# Variants of an antibody Fv against a YbaB/EbfC family protein

The starting design was an antibody Fv that sat across a helix and the adjoining strands of its target, a YbaB/EbfC family nucleoid-associated protein from Bacteria candidate phyla. Every structure and binding outcome here was computed, and nothing was measured.

Target: MFDKAKKMWQAQSTAKRVQKELRELEFEGVELGGKVRVVVNGEQKVQTIDIAEELLTPSEKESLERFLKQAITSAITKSQQAAAQKMKSVAGELGLNI

Starting design: VH: EVQLVESGAEVKKPGSSVKVSCKASGDTSNSFAISWVRQAPGQGLEWMGGIITFLDTVNYAQKFQGRVTITADESTSTAYMELSSLRSEDTAVYYCARSRLLQSGGEFLYGRLYVWGQGTTVTVSS VL: QSALTQPASVSGSLGQSVTISCTGSSSDIGDLGYVSWYQQHPGKAPNLMIYDTTRQSGVSNRFSGSKSGNTASLTISGLQAEDEADYYCSSPVGPNRLVFGGGTKLTVL

Predicted complex (target, then binder):
């Protein structure tokens, strides 16, 4: 009974540490050879959006919207994968199989 | 809200070593990334190296390879930079700065330096 | 010389705009990577102003960053006396490296 409570407390403390580490990590989604670029952190919060000036015209609107969405999705996917991998590694350290 | 406080100014003789500390306070984590940047009088900023504690990674600029050692104590949220075989041209202000880490090509790069220490003046003179 | 080239100095009058350039020095680099801009007043630590093109919290909207090809630019509009400082660009080049430009002294006339 004390062993389960102790492991739960360690898991909560470790999860908080991992969350702080994820805030330091940033992930990019890049489209059109770098003309559309988005960065999110390990908590999936958008840090920057960079759009090449030549894409800021009415004729490029539909293209920009599509590739911006793809860049955002790519950045978020990388962030989610890193968070999942880090939680698996930590769970292994604590003897938790998730 | 993270603050970085560096150790005090130092006067050193040529051939000796200096070790500068950089302690984080405020909303701190045991896990961090720190860059060391120096600035000689009247000169620009020069990256010396950095440490990423939670990735067990230390990197040095080629110019300083072999003379600089960067370490960290996660339990005290403190990073250290030691520069050996000091010369007069090592007279500079030494900054620590906290870095965001950008994933690129399966590695993490030192990104923006979003919090800076106040700087440590090191004077090397006979 | 640094892989990032900045003019040594620029000047402008109160209320005007100035632009500081930061150009990559290698023909193998098509576009600059992530570029950051730092302001440093005399005797003070540098302060992060712009990450890529995004202003950091507390930074006046008079500061803007842009990028085209191999050149990043910092534009300061409505110049004020307190804008007189040194400005540095930086970029991560190669794995686990960070490079600064040579710096630009801005004089407000």
């Amino acid at each position: 009974m004390f062993d389960k409570a102790k492991k739960m407390w360690q898991a909560q403390s470790t999860a908080k540490r991992v969350q702080k580490e994820l805030r330091e990590l940033e992930f990019e989604g890049v489209e059109l050879g770098g003309k559309v670029r988005v960065v999110v952190n390990g908590e999936q919060k958008v840090q920057t959006i960079d759009i090449a000036e030549e894409l800021l015209t009415p004729s490029e609107k539909e293209s920009l919207e599509r590739f911006l969405k793809q860049a955002i999705t790519s950045a978020i996917t990388k962030s989610q994968q890193a968070a999942a991998q880090k939680m698996k590694s930590v769970a292994g350290e604590l003897g938790l199989n998730i | 809200e993270v603050q970085l406080v560096e150790s005090g100014a130092e006067v050193k003789k040529p051939g000796s070593s200096v070790k500068v500390s950089c302690k984080a306070s405020g909303d701190t984590s045991n896990s961090f990334a720190i860059s060391w940047v120096r600035q000689a009088p009247g000169q620009g900023l020069e990256w010396m190296g950095g440490i990423i504690t939670f990735l067990d990674t230390v990197n040095y600029a080629q110019k300083f390879q072999g003379r600089v050692t960067i370490t960290a104590d996660e339990s005290t949220s403190t990073a250290y930079m030691e520069l050996s075989s000091l010369r007069s041209e090592d007279t500079a202000v030494y900054y620590c700065a906290r870095s965001r880490l950008l994933q690129s090509g399966g590695e993490f790069l030192y990104g923006r330096l979003y919090v800076w220490g106040q700087g440590t003046t090191v004077t090397v003179s006979s | 010389q640094s892989a990032l080239t900045q003019p040594a100095s620029v000047s402008g009058s109160l209320g005007q705009s100035v632009t500081i350039s930061c150009t990559g020095s290698s023909s193998d680099i098509g576009d600059l990577g992530y570029v950051s801009w730092y302001q440093q007043h005399p005797g003070k630590a540098p302060n992060l102003m712009i990450y890529d093109t995004t202003r950091q919290s507390g930074v006046s909207n008079r500061f803007s960053g842009s990028k085209s090809g191999n050149t990043a630019s910092l534009t300061i509009s409505g110049l004020q006396a307190e804008d007189e400082a040194d400005y540095y660009c930086s970029s991560p080049v190669g794995p686990n490296r960070l490079v600064f430009g040579g710096g630009t002294k801005l004089t407000v006339l």

Numbering runs sequentially along each chain, not by an antibody scheme. Heavy-chain Leu101 and Gln103, in CDR-H3, hydrogen-bonded backbone to backbone with the target's Glu24 to Glu26 stretch. Heavy-chain Phe54, Leu101 and Phe108 gathered around target Leu25, while heavy-chain Arg100 and Arg112 formed salt bridges with target Glu24 and Glu26, respectively. Light-chain Tyr34 lay against target Glu28, Arg37 and Val39. This design was the first incumbent, the best so far, on which a trial was built and against which it was judged.

## Trial 1: heavy-chain R112A

Heavy-chain R112A left computed binding about level, and the incumbent stayed. Alanine gave up the salt bridge to target Glu26 and a hydrogen bond to target Gln47. New contacts elsewhere, including a backbone bond between heavy-chain Gln103 and target Glu28, may have compensated.

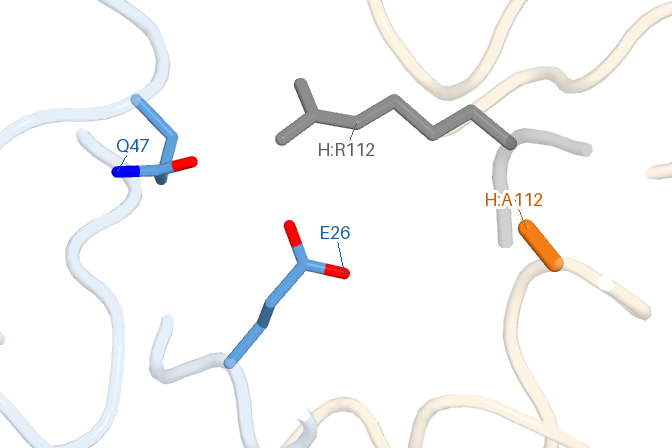
Heavy-chain R112A near target Glu26 and Gln47, with the old side chain gray, the new one orange and target residues blue. Here and below, any dashes link polar atoms that lie close in one sampled model; some don't hold up in repeat predictions, and the text doesn't count them.

## Trial 2: heavy-chain F54K/R112L, light-chain Y34W

Heavy-chain F54K/R112L with light-chain Y34W brought a large predicted loss. The variant could not be placed reliably on the target. Lysine put a charge where phenylalanine had covered target Leu25, leucine could not pair with target Glu26, and tryptophan lacked the hydroxyl of a tyrosine that had bonded to target Glu28 and Arg37. Any of these could have contributed.

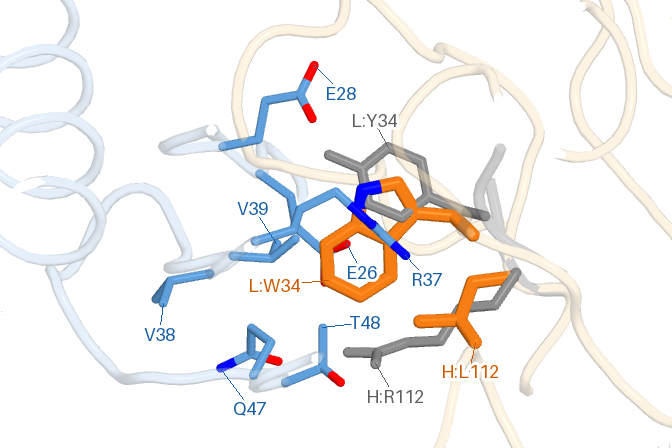
Light-chain Y34W and heavy-chain R112L, laid onto the incumbent's pose near target Glu26, Glu28, Arg37 and Val39.

## Trial 3: heavy-chain S31I, light-chain G33N

Heavy-chain S31I with light-chain G33N gave a predicted gain, and both changes were carried forward. In CDR-L1, glycine had only grazed target Arg37, whereas asparagine rested against it and formed a hydrogen bond. In CDR-H1, isoleucine lost serine's hydrogen bond to target Glu21. The light-chain contact seemed the likelier source of the gain, but neither change was tested alone.

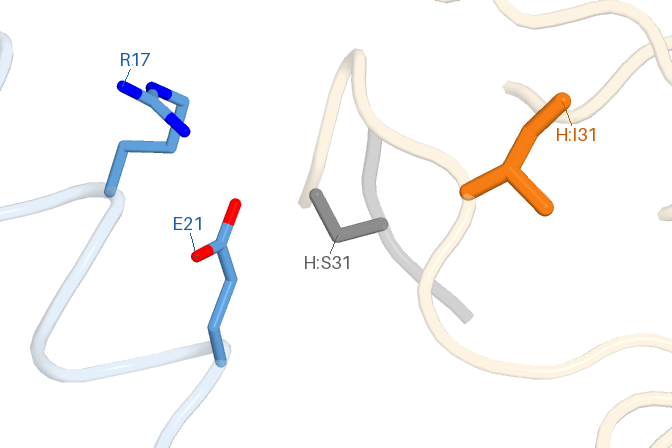
Heavy-chain S31I beside target Arg17 and Glu21.

## Trial 4: heavy-chain L101D/S104R

With heavy-chain L101D/S104R, computed binding went down sharply. No dependable pose emerged. Leucine had lain against target Leu25 amid the backbone pairing, and serine had hydrogen-bonded to target Glu28. Aspartate probably suited that hydrophobic spot between glutamates poorly, though the bulky arginine may also have interfered.

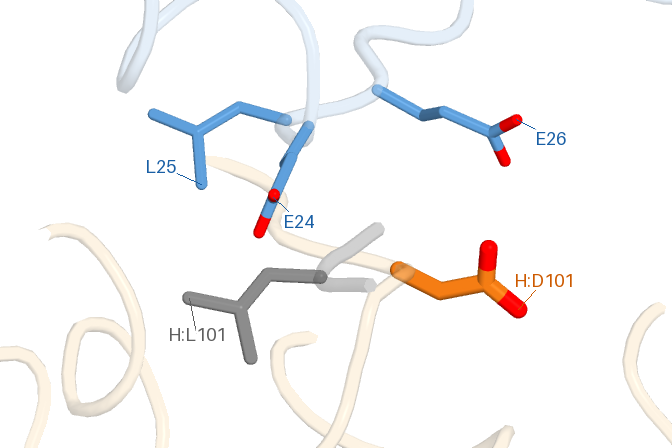
Heavy-chain L101D with target Glu24, Leu25 and Glu26.

## Trial 5: heavy-chain N30S/F54L

Heavy-chain N30S/F54L made little difference to computed binding and was not kept. Serine dropped asparagine's contacts with Arg17 and Glu21 on the target helix. In CDR-H2, leucine still reached target Leu25, now joined by heavy-chain Phe32, suggesting that this contact did not require a ring at heavy-chain position 54.

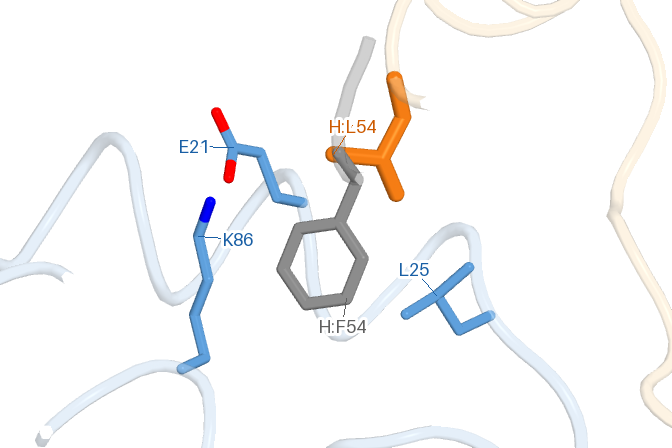
Heavy-chain F54L near target Glu21, Leu25 and Lys86.

## Trial 6: heavy-chain L102I, light-chain N33G

Combining heavy-chain L102I with light-chain N33G produced a predicted loss. Isoleucine, which branches nearer the backbone, kept leucine's contact with target Glu26 but not with target Val39. Target Arg37 lost its hydrogen bonds to both the replaced asparagine and light-chain Tyr34. Either change could have been responsible.

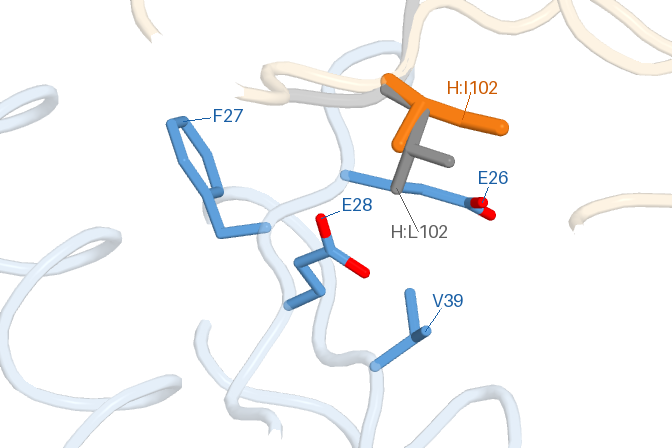
Heavy-chain L102I among target Glu26, Phe27, Glu28 and Val39.

## Trial 7: heavy-chain Y114D, light-chain D52N

After heavy-chain Y114D and light-chain D52N, computed binding went down. Asparagine gained a hydrogen bond to target Thr48, but aspartate lost tyrosine's bond to target Glu24. That glutamate also lost its salt bridge with heavy-chain Arg98 and its backbone bond with heavy-chain Leu101. Repulsion between the acids may have unsettled this region.

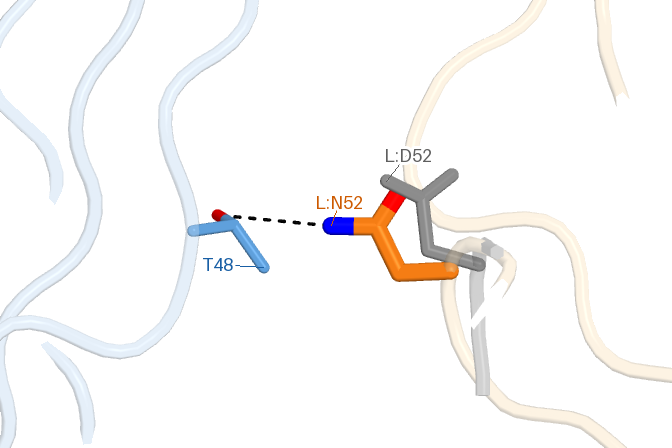
Light-chain D52N beside target Thr48.

## Trial 8: heavy-chain S99A/R100Y/Y114F

Heavy-chain S99A/R100Y/Y114F sent computed binding up and became the incumbent. Tyrosine traded arginine's salt bridge and hydrogen bond for packing along target Arg23, Glu24 and Glu26. Phenylalanine leaned on target Glu24 where the old tyrosine had hydrogen-bonded, and alanine lost serine's faint touch there. The rings plausibly suited the nonpolar stems of these charged residues, although no single change could be credited.

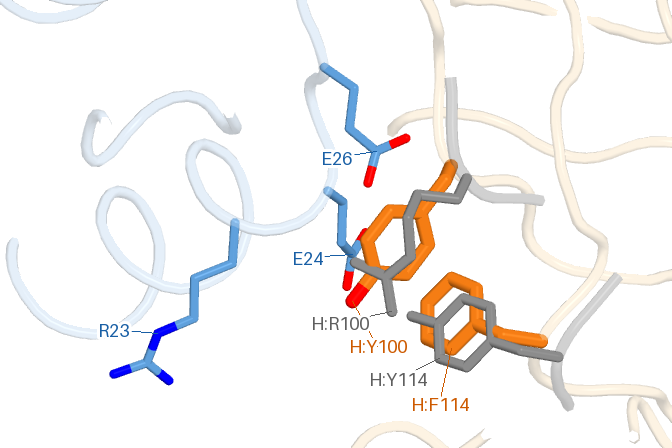
Heavy-chain R100Y/Y114F with target Arg23, Glu24 and Glu26.

## Trial 9: heavy-chain L102K

Heavy-chain L102K was a predicted loss. Lysine formed a salt bridge with target Glu28, but leucine's packing against target Glu26 disappeared, as did the hydrogen bond from heavy-chain Ser104 to target Glu28. The new charge pair apparently did not repay what it displaced.

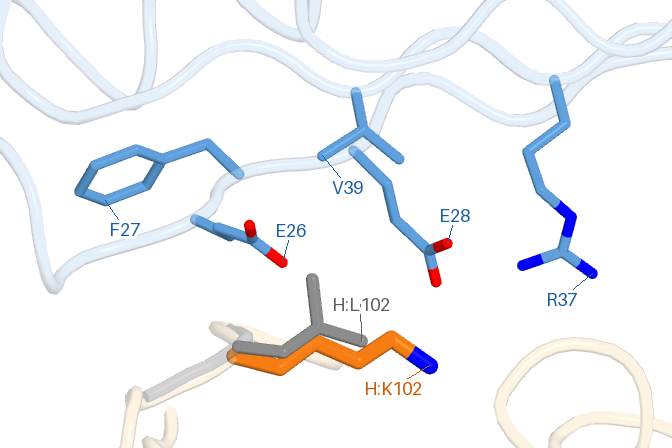
Heavy-chain L102K near target Glu26, Glu28, Arg37 and Val39.

## Trial 10: heavy-chain F114A

Heavy-chain F114A drove computed binding far down. Phenylalanine had rested on target Glu24, whereas alanine made no lasting contact. As a lone change, this argued that a large side chain mattered here, perhaps also as a support for the base of CDR-H3.

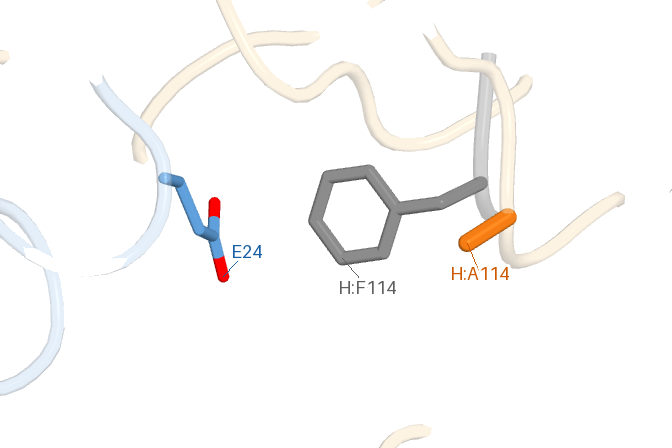
Heavy-chain F114A beside target Glu24.

## Trial 11: heavy-chain N30D/Q103Y, light-chain N33D

Heavy-chain N30D/Q103Y with light-chain N33D led to a large predicted loss. With no trustworthy pose, the cause remained uncertain. The heavy-chain aspartate may have repelled target Glu21, formerly a hydrogen-bond partner, and tyrosine may have crowded glutamine's place against target Phe27. Any attraction between the light-chain aspartate and target Arg37 was apparently insufficient.

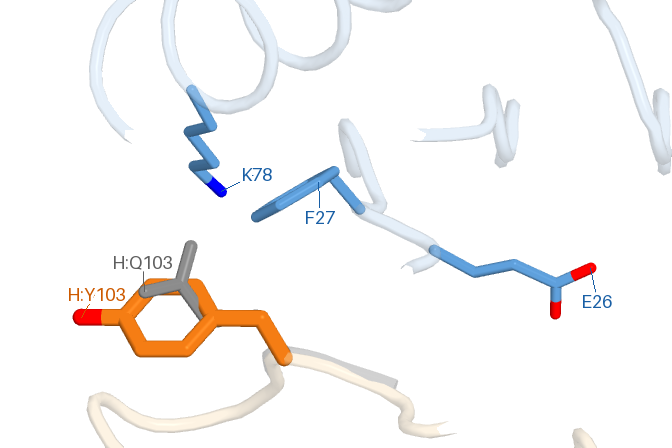
Heavy-chain Q103Y with target Glu26, Phe27 and Lys78.

## Trial 12: heavy-chain Y100D

With heavy-chain Y100D, computed binding went down steeply. The Fv no longer had a well-defined position. A short acid had replaced the ring spanning target Arg23, Glu24 and Glu26, so lost packing and charge repulsion were both likely causes.

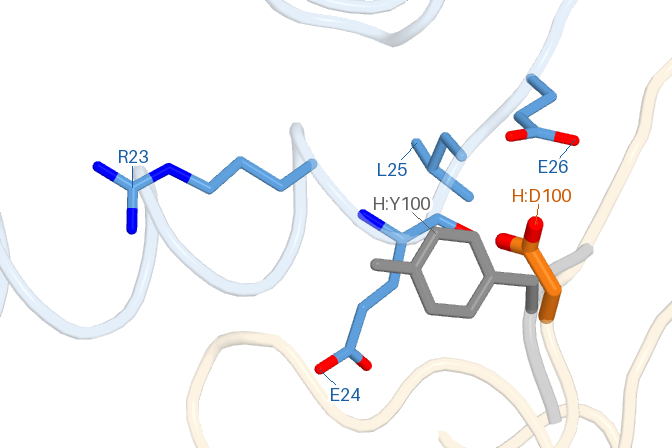
Heavy-chain Y100D, laid onto the incumbent's pose beside target Arg23 through Glu26.

## Trial 13: heavy-chain D27A/R98G

Heavy-chain D27A/R98G caused a large predicted loss. The modelled placement was unreliable. Aspartate had merely brushed target Lys20, whereas arginine had formed a salt bridge with target Glu24. Losing that bridge, and perhaps loosening the loop with glycine, seemed the likelier explanation, though the changes were not separated.

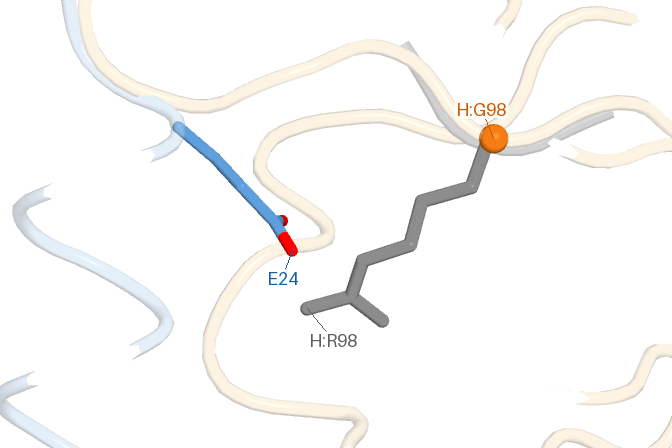
Heavy-chain R98G, laid onto the incumbent's pose near target Glu24.

## Trial 14: heavy-chain G111N

Heavy-chain G111N delivered a large predicted gain and joined the incumbent. Glycine had made no stable contact, while asparagine hydrogen-bonded to target Glu26. Its amide probably supplied another partner for a residue that CDR-H3 already held, and replacing glycine may also have steadied the loop.

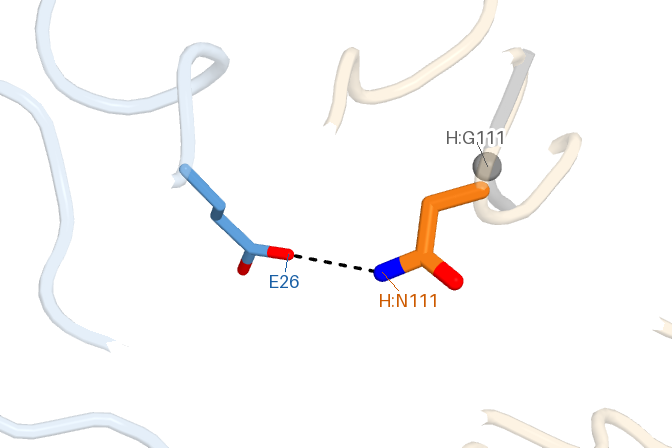
Heavy-chain G111N beside target Glu26.

## Trial 15: heavy-chain R112G

Heavy-chain R112G took computed binding far down. The salt bridge to target Glu26 vanished, heavy-chain Phe108 left target Phe27, and light-chain Tyr34 lost its bond to target Arg37, although some contacts formed elsewhere. Since alanine had been tolerated here in trial 1, the bridge alone was an incomplete explanation. Glycine's flexibility or the intervening changes may have made the difference.

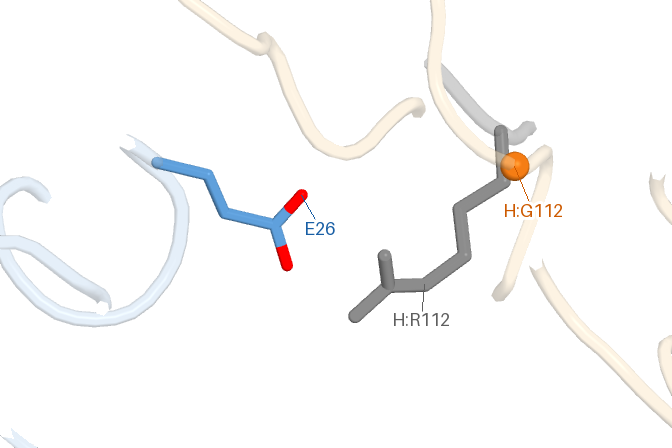
Heavy-chain R112G beside target Glu26.

## The final design

The best design came from trial 14, carrying heavy-chain S31I/S99A/R100Y/G111N/Y114F and light-chain G33N. It showed a large predicted gain over the start and a confidently modelled interface.

Final design: VH: EVQLVESGAEVKKPGSSVKVSCKASGDTSNIFAISWVRQAPGQGLEWMGGIITFLDTVNYAQKFQGRVTITADESTSTAYMELSSLRSEDTAVYYCARAYLLQSGGEFLYNRLFVWGQGTTVTVSS VL: QSALTQPASVSGSLGQSVTISCTGSSSDIGDLNYVSWYQQHPGKAPNLMIYDTTRQSGVSNRFSGSKSGNTASLTISGLQAEDEADYYCSSPVGPNRLVFGGGTKLTVL

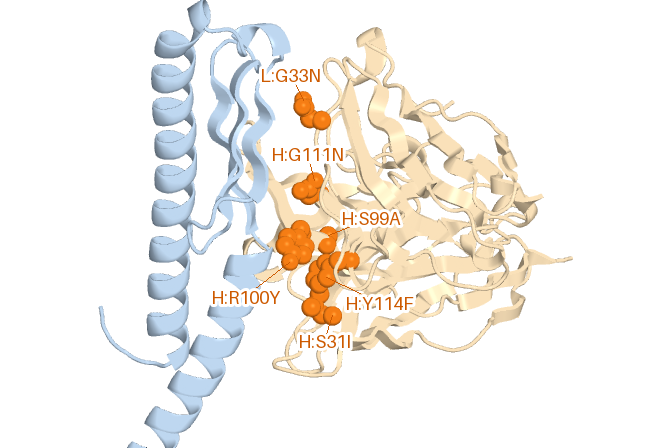
The whole final complex, with the target pale blue, the Fv pale orange and side chains that differ from the start as orange spheres.

## What this target wants

The predictions favored an interface centered on CDR-H3, with heavy-chain Leu101 and Gln103 pairing with the target backbone and hydrophobic side chains surrounding target Leu25. The target's glutamates were best met by both packing and polar partners: heavy-chain Arg98, Tyr100 and Phe114 at target Glu24, and heavy-chain Leu102, Asn111 and Arg112 at target Glu26. Light-chain Asn33 and Tyr34 added hydrogen bonds to target Arg37.

The predictions disfavored an acid at heavy-chain position 100, lysine at 102, glycine at 112 and alanine at 114. Acids at heavy-chain 101 and 114 and glycine at 98 also accompanied predicted losses, though only alongside other changes. Overall, the favored design kept aromatic and aliphatic packing against this acidic stretch and placed hydrogen-bond donors around it.